User: The target is citrate lyase holo-[acyl-carrier protein] synthase from Desulfosporosinus.

Target sequence: MMKECTADELLAAREQRAVLIEQLLKRYNTPLLGMRVNYPGLKKTNTITVAMINEMSPVICTILSDKVRETLFTQGADGPAFYVAVDEGVWALKTLAIKIEEGHSLGRCLDLDVYNRSGSSISRQELGFSKRKCYLCEDYAHHCVRARRHSESEVIEYIEERFRKYR

Starting nanobody: QVQLVESGGALVQPGGSLRLSCAASGFTLRFYNMYWYRQAPGKEREWVAYINNAGTRTSYEDSVKGRFTISRDDARNTVYLQMNSLKPEDTAVYYCAKLTVGADGWLPDSWGQGTQVTVSS

Co-folded model of the target and the binder:
């Protein structure tokens, strides 16, 4: 049906996203912002996650404005994702990513990762921010996951309700 | 609303040239990779050309390499396809497309109406 040229240049195969991200980082002397949906379970590619990536990517790009260098959409076993090389300092970019995660109505459903020029991700704690909070309660997300306090279906319902209200 | 409006299709003789335009509205073109596809009668749509959002990388289907050139003018929110040395096998409806992610893989999430290119021998 359709020949996908970007697979040969940006995405050679479904599982080669890491190679393309590395190539993007080497092409620009900039950090990289990655966006994924914080969707539970193994079926991370679905109508909700796809719609959220497609609707939030222009929001991210508008916020970054003239600092956007190159964009890359990916799709693989870990779901759809959006990456952008950003003409910004790595710490400023991570601070912005955290502010979007905490402030945007869909931000709690998103995972905005920042990678330095070497490809290493930057943690919230490296900037003095607290660990990520749970969707459904006031505890930290990793505590809720480890303790299995919330069912997969409860998390999915939260994400779906939040996205419906956003739209 | 995302809209893509192709224009510039015409009837031309073999060896002729055409420049197709794709006017985009409802989104900021400069953030997106853009594509041209074509569909000949009775055939599936096929990819023709690609340009990344930065305008620094292009690629082409083998049968059009050296004859077609994709370009973009982000200030005018427009993508172009310059087609030279046209052949009868280039006869098709040409579509521009904005590709992102999809539930069923890498399919365009927006298509234009297309513009007819006919190369008569």
């Amino acid at each position: 049906m359709m020949k996908e040229c970007t697979a040969d240049e940006l995405l050679a195969a479904r599982e080669q996203r890491a190679v393309l991200i590395e190539q993007l980082l080497k092409r620009y002397n900039t950090p990289l912002l990655g966006m994924r949906v914080n969707y539970p379970g193994l079926k991370k590619t679905n109508t909700i996650t796809v719609a959220m990536i497609n609707e939030m990517s222009p929001v991210i790009c508008t916020i970054l404005s003239d600092k956007v260098r190159e964009t890359l959409f990916t799709q693989g076993a870990d779901g759809p994702a959006f990456y952008v090389a950003v003409d910004e300092g790595v710490w400023a970019l991570k601070t912005l990513a955290i502010k979007i995660e905490e402030g945007h109505s869909l931000g709690r459903c998103l995972d905005l990762d920042v990678y330095n020029r070497s490809g290493s991700s930057i943690s919230r704690q490296e900037l003095g921010f607290s660990k990520r909070k749970c969707y459904l309660c006031e505890d930290y997300a990793h505590h809720c996951v480890r303790a299995r306090r919330h069912s997969e279906s409860e998390v999915i319902e939260y994400i779906e309700e939040r996205f419906r209200k956003y739209r | 609303q995302v809209q893509l409006v192709e224009s510039g299709g015409a009837l031309v003789q073999p060896g002729g040239s055409l420049r197709l335009s794709c006017a985009a509205s409802g989104f900021t073109l400069r953030f997106y990779n853009m594509y041209w596809y074509r569909q000949a009668p009775g055939k599936e749509r096929e990819w023709v050309a690609y340009i990344n959002n930065a305008g620094t990388r292009t690629s082409y289907e083998d049968s059009v390499k050296g004859r077609f050139t994709i370009s973009r003018d982000d200030a005018r929110n427009t993508v172009y396809l310059q087609m030279n040395s046209l052949k009868p096998e280039d006869t098709a409806v040409y579509y521009c497309a904005k590709l992102t992610v999809g539930a069923d893989g890498w399919l365009p999430d927006s298509w234009g109406q297309g513009t007819q290119v006919t190369v008569s021998s």

Model: All structures and binding effects here are computed rather than measured, so they may be mistaken.

User: Numbering each chain sequentially, does R30F with N53D in the binder improve binding, or is it a liability?

Model: It's a predicted liability, so the start remains the incumbent. R30 hydrogen-bonds to the backbone of target S65 and V68, and N53 to that of target R69 and T71. The variant has no reliable pose, perhaps because neither new side chain can donate those bonds.

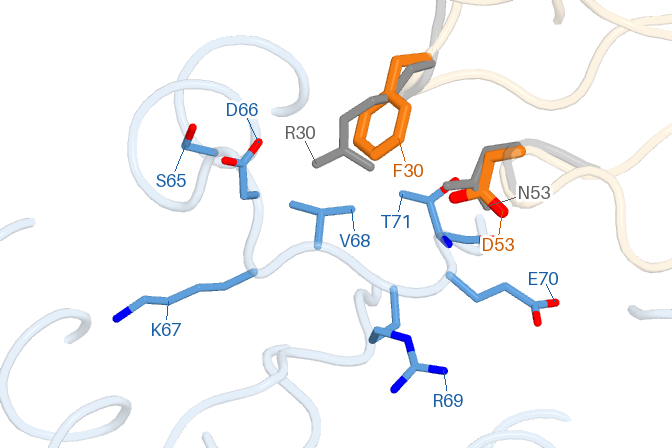
R30F and N53D overlaid on the earlier pose beside target S65 to T71, with old side chains gray, new ones orange and target residues blue. Only one of the repeated predictions is pictured each time, with dashes for its possible hydrogen bonds; the text counts only contacts that most of the models share.

User: Characterise the effect of G102T on binding.

Model: Unfavourable: predicted binding suffers. In CDR3, the G102 backbone hydrogen-bonds to target Q75. With threonine the binder cannot be placed confidently, leaving the cause unclear.

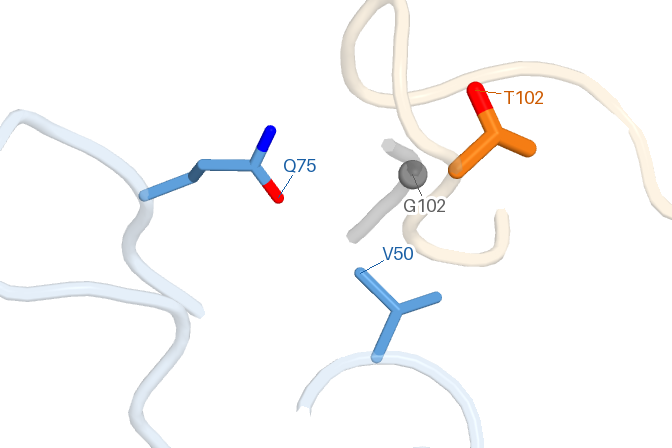
G102T near target V50 and Q75.

User: Can N33P with A103L be regarded as beneficial?

Model: Yes, the predicted gain is large, and this becomes the incumbent. A103 only grazes target T45, T47 and V50, whereas the longer leucine packs against target N46 and T47. CDR1 position 33 brushes target T71 either way. The added packing may outweigh losing T100's bond to target N54 and V101's contact with target I53, but neither replacement is tested alone.

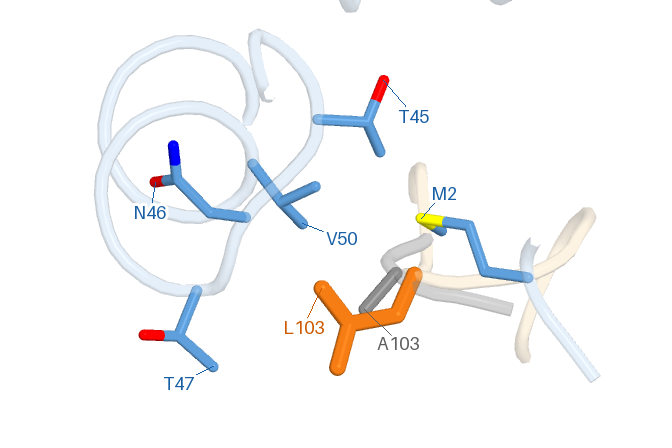
A103L near target T45, N46, T47 and V50.

User: Does N52H with L103T help or hurt?

Model: It hurts predicted binding badly. In the incumbent, N52 in CDR2 hydrogen-bonds to target E70, and L103 rests on target N46 and T47. Histidine may misfit the bond and threonine may lack reach, though the new pose is too uncertain to tell.

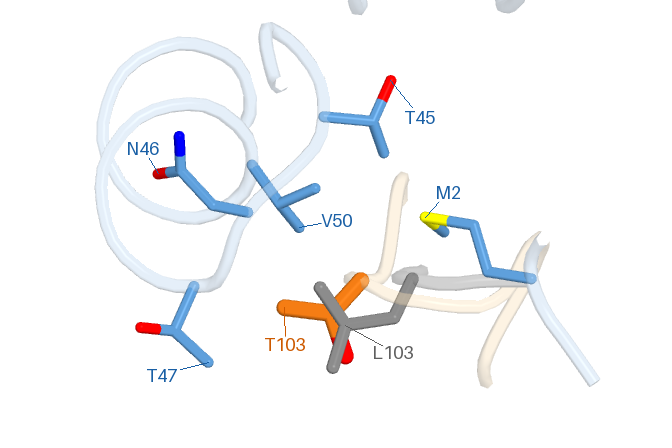
L103T overlaid on the earlier pose, near target N46 and T47.

User: What is the effect of F31H with N53S?

Model: Strongly unfavourable in the prediction, with no dependable pose. F31 lies against target C61 and V68, while N53 bonds to target R69 and T71. A more polar ring and a shorter donor could each weaken that patch.

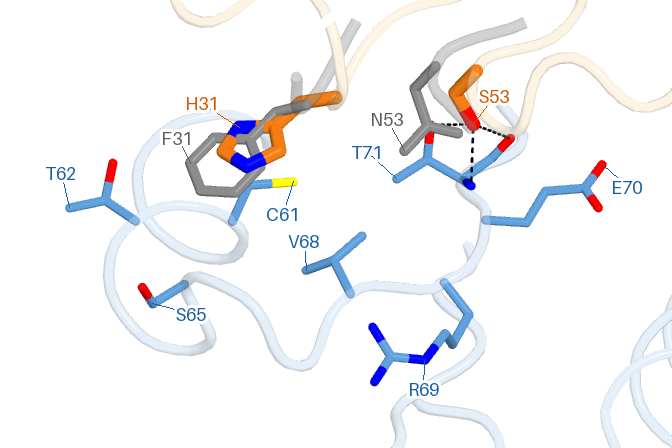
F31H and N53S near target C61, V68, R69 and T71.

User: Is V101A beneficial for engaging the target?

Model: Yes, it is predicted to help, and it is carried forward. Alanine gives up valine's packing against target V50, F73 and Q75 but keeps the backbone bond to target N54. Meanwhile P33 gains contact with target F73, and W106 bonds to the backbone of target T74. The smaller side chain may let these loops settle better.

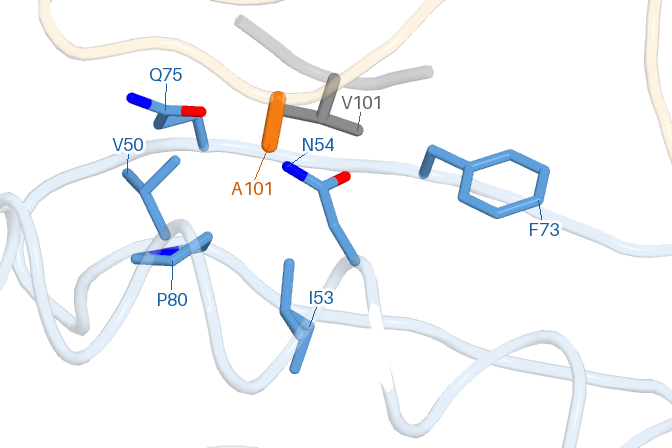
V101A among target V50, N54, F73 and Q75.

User: Does L107Y improve binding, or is it a liability?

Model: It's a modelled liability. Neither residue at this CDR3 position holds a lasting target contact, and T100 even regains its bond to target N54, so the contacts don't explain the decline.

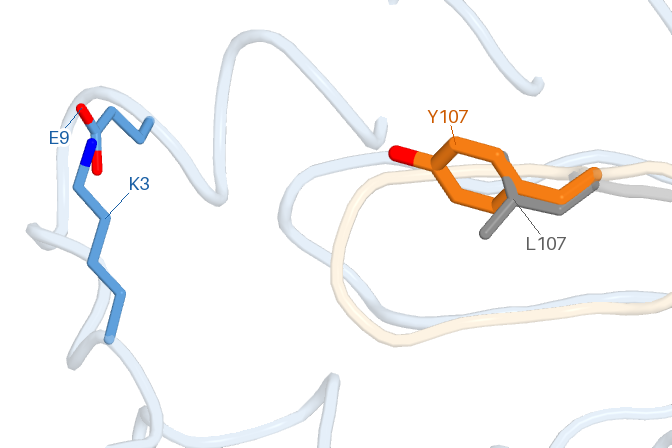
L107Y with target K3 and E9.

User: Characterise the effect of F31M.

Model: Very unfavourable: predicted binding falls sharply. Methionine retains packing with target C61 and V68 and the backbone bond to target T71, but misses target T62. Elsewhere, N52 loses its bond to target E70 and R57 its packing against target R27, although L99 reaches target F73. A flexible hydrophobic chain seems a poor substitute for the flat ring.

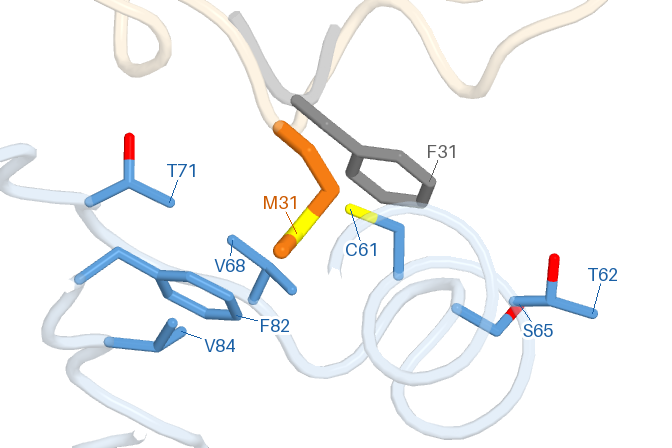
F31M beside target C61, T62, V68 and T71.

User: Can A54S with W106E be considered beneficial?

Model: No, it is predicted to be detrimental. W106 lies against target F73 and T74 and bonds to the latter's backbone, whereas glutamate finds no stable partner. CDR2 position 54 only skims the target either way, and A101 gains contact with target I53. Losing the indole is the likelier cause, though this step doesn't isolate it.

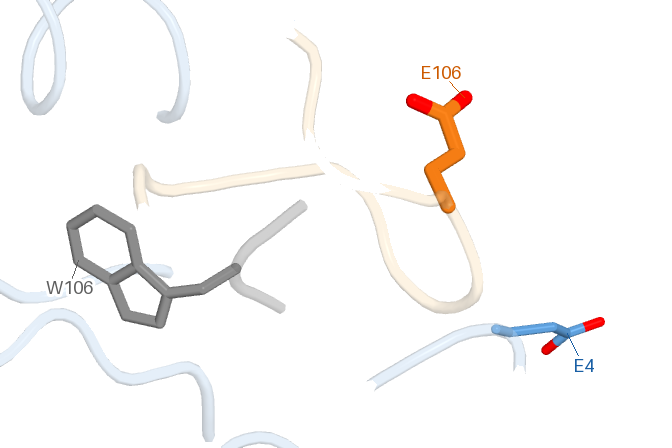
W106E with target E4, the old binder overlaid on the new pose.

User: Is L103P an improvement or a liability?

Model: A predicted liability. Leucine's packing against target N46 and T47 gives way to glancing contacts with target T45, T47, V50 and Q75. Proline probably lacks the reach, and may also constrain the loop.

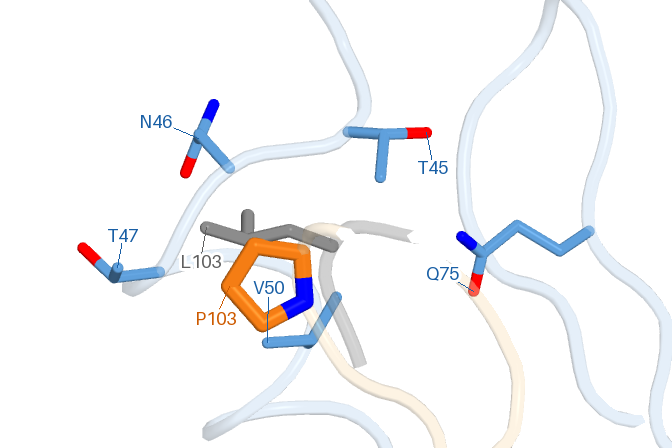
L103P near target T45, N46, T47, V50 and Q75.

User: How does F31E with A101Y affect binding?

Model: Predicted binding suffers greatly, and no trustworthy pose emerges. Glutamate would put a charge where F31 meets target C61, T62 and V68. Tyrosine might crowd the spot where A101's backbone bonds to target N54. Either could be responsible.

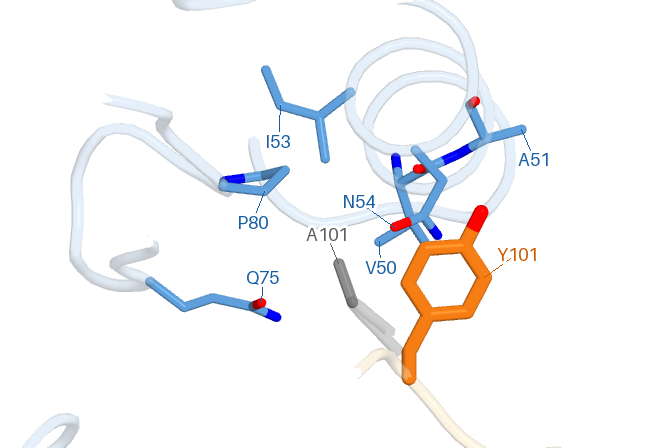
A101Y overlaid on the earlier pose, near target V50, I53 and N54.

User: Can Y50G with G102T be regarded as beneficial?

Model: Yes, predicted binding improves, and both replacements join the incumbent. CDR2 position 50 has no persistent target contact before or after, and T102 keeps the backbone bond to target Q75. T100 recovers its bond to target N54, and L103 adds packing with target T45. G102T alone hurts the starting design, so the gain may depend on Y50G or on the replacements adopted since.

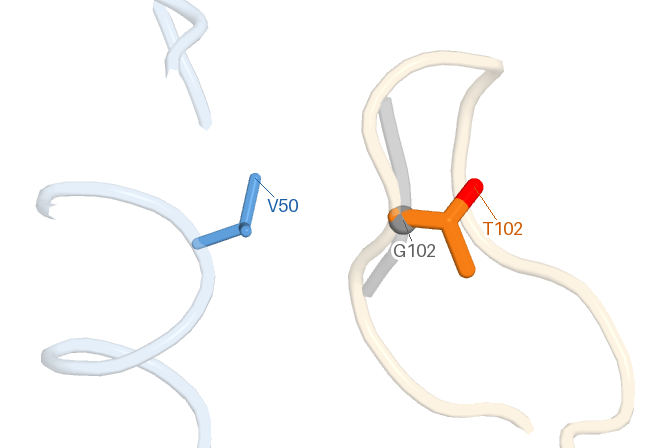
G102T beside target V50.

User: Does F31M with T102Y improve binding, or is it a liability?

Model: It's a severe predicted liability, and the pose is uncertain. F31 fits against target C61, T62 and V68, while T102's backbone bonds to target Q75. Since F31M is already very costly alone, the tyrosine's share is unknown.

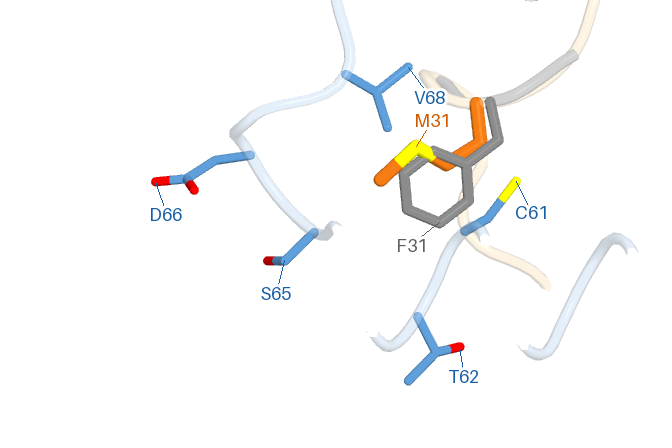
F31M near target C61, T62, S65 and V68.

User: Characterise the effect of N53I.

Model: Unfavourable: modelled binding weakens. Isoleucine packs along target V68 to T71, but cannot make asparagine's hydrogen bonds to the target's R69 and T71 backbone or T71 side chain. T100's bond to target N54 also disappears. This strand appears to prefer a polar partner to extra hydrophobic contact.

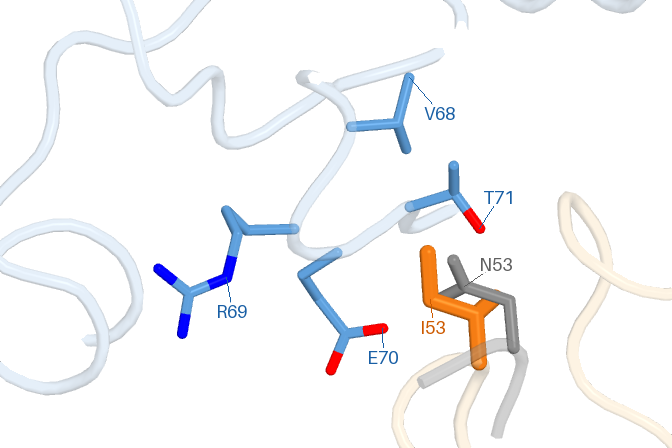
N53I along target V68, R69, E70 and T71.

User: Is W106H beneficial?

Model: No, it is expected to weaken binding. W106 spans target I53, F73, T74 and Q75 and bonds to the T74 backbone, while histidine holds none of these steadily, probably being too small. New packing by binder N52, A101 and L103 apparently fails to compensate, and T100 and L103 lose their respective contacts with target N54 and T45.

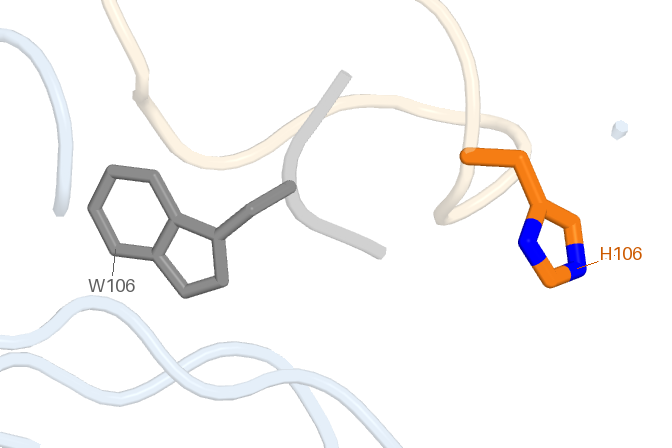
W106H with the old binder overlaid on the new pose and no target residue close enough to draw.

User: Does F31W with G105L help or hurt?

Model: It hurts greatly in the prediction. Tryptophan keeps contact with target C61 and V68 and the backbone bond to target T71, but trades target T62 for S65. CDR3 position 105 just grazes target Q75 either way, and L103 slips off target T45. The larger ring may fit poorly, though losing glycine could also strain CDR3.

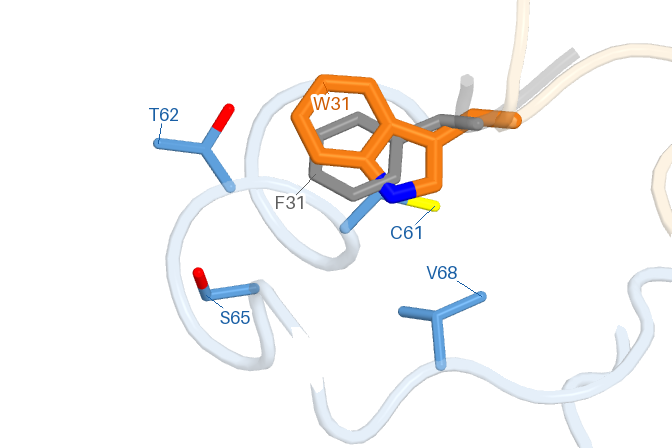
F31W beside target C61, T62, S65 and V68.

User: Which design comes out best?

Model: The incumbent carrying N33P, Y50G, V101A, G102T and A103L. It is predicted to bind far better than the start, with a confidently modelled interface.

Its sequence: QVQLVESGGALVQPGGSLRLSCAASGFTLRFYPMYWYRQAPGKEREWVAGINNAGTRTSYEDSVKGRFTISRDDARNTVYLQMNSLKPEDTAVYYCAKLTATLDGWLPDSWGQGTQVTVSS

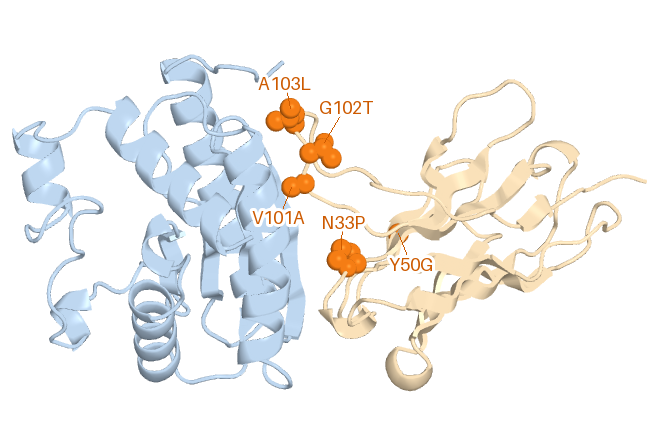
The whole complex, with the target pale blue, the binder pale orange and side chains that differ from the start as orange spheres.

User: What does this target want from a binder?

Model: The predictions favour phenylalanine at binder position 31 against target C61, T62 and V68, asparagine at 53 bonding to target R69 and T71, and tryptophan at 106 across target F73 to Q75. In CDR3 they also favour a small alanine at 101 and a leucine at 103 that reaches target T45 to T47.

Binder R30, N52, R57 and T100 add polar contacts whose separate worth is untested, while P33, G50 and T102 are favoured only in combination. The predictions argue against resizing or polarising F31, removing N53's hydrogen bonds, and shortening L103 or W106. Fit appears to matter more than added bulk.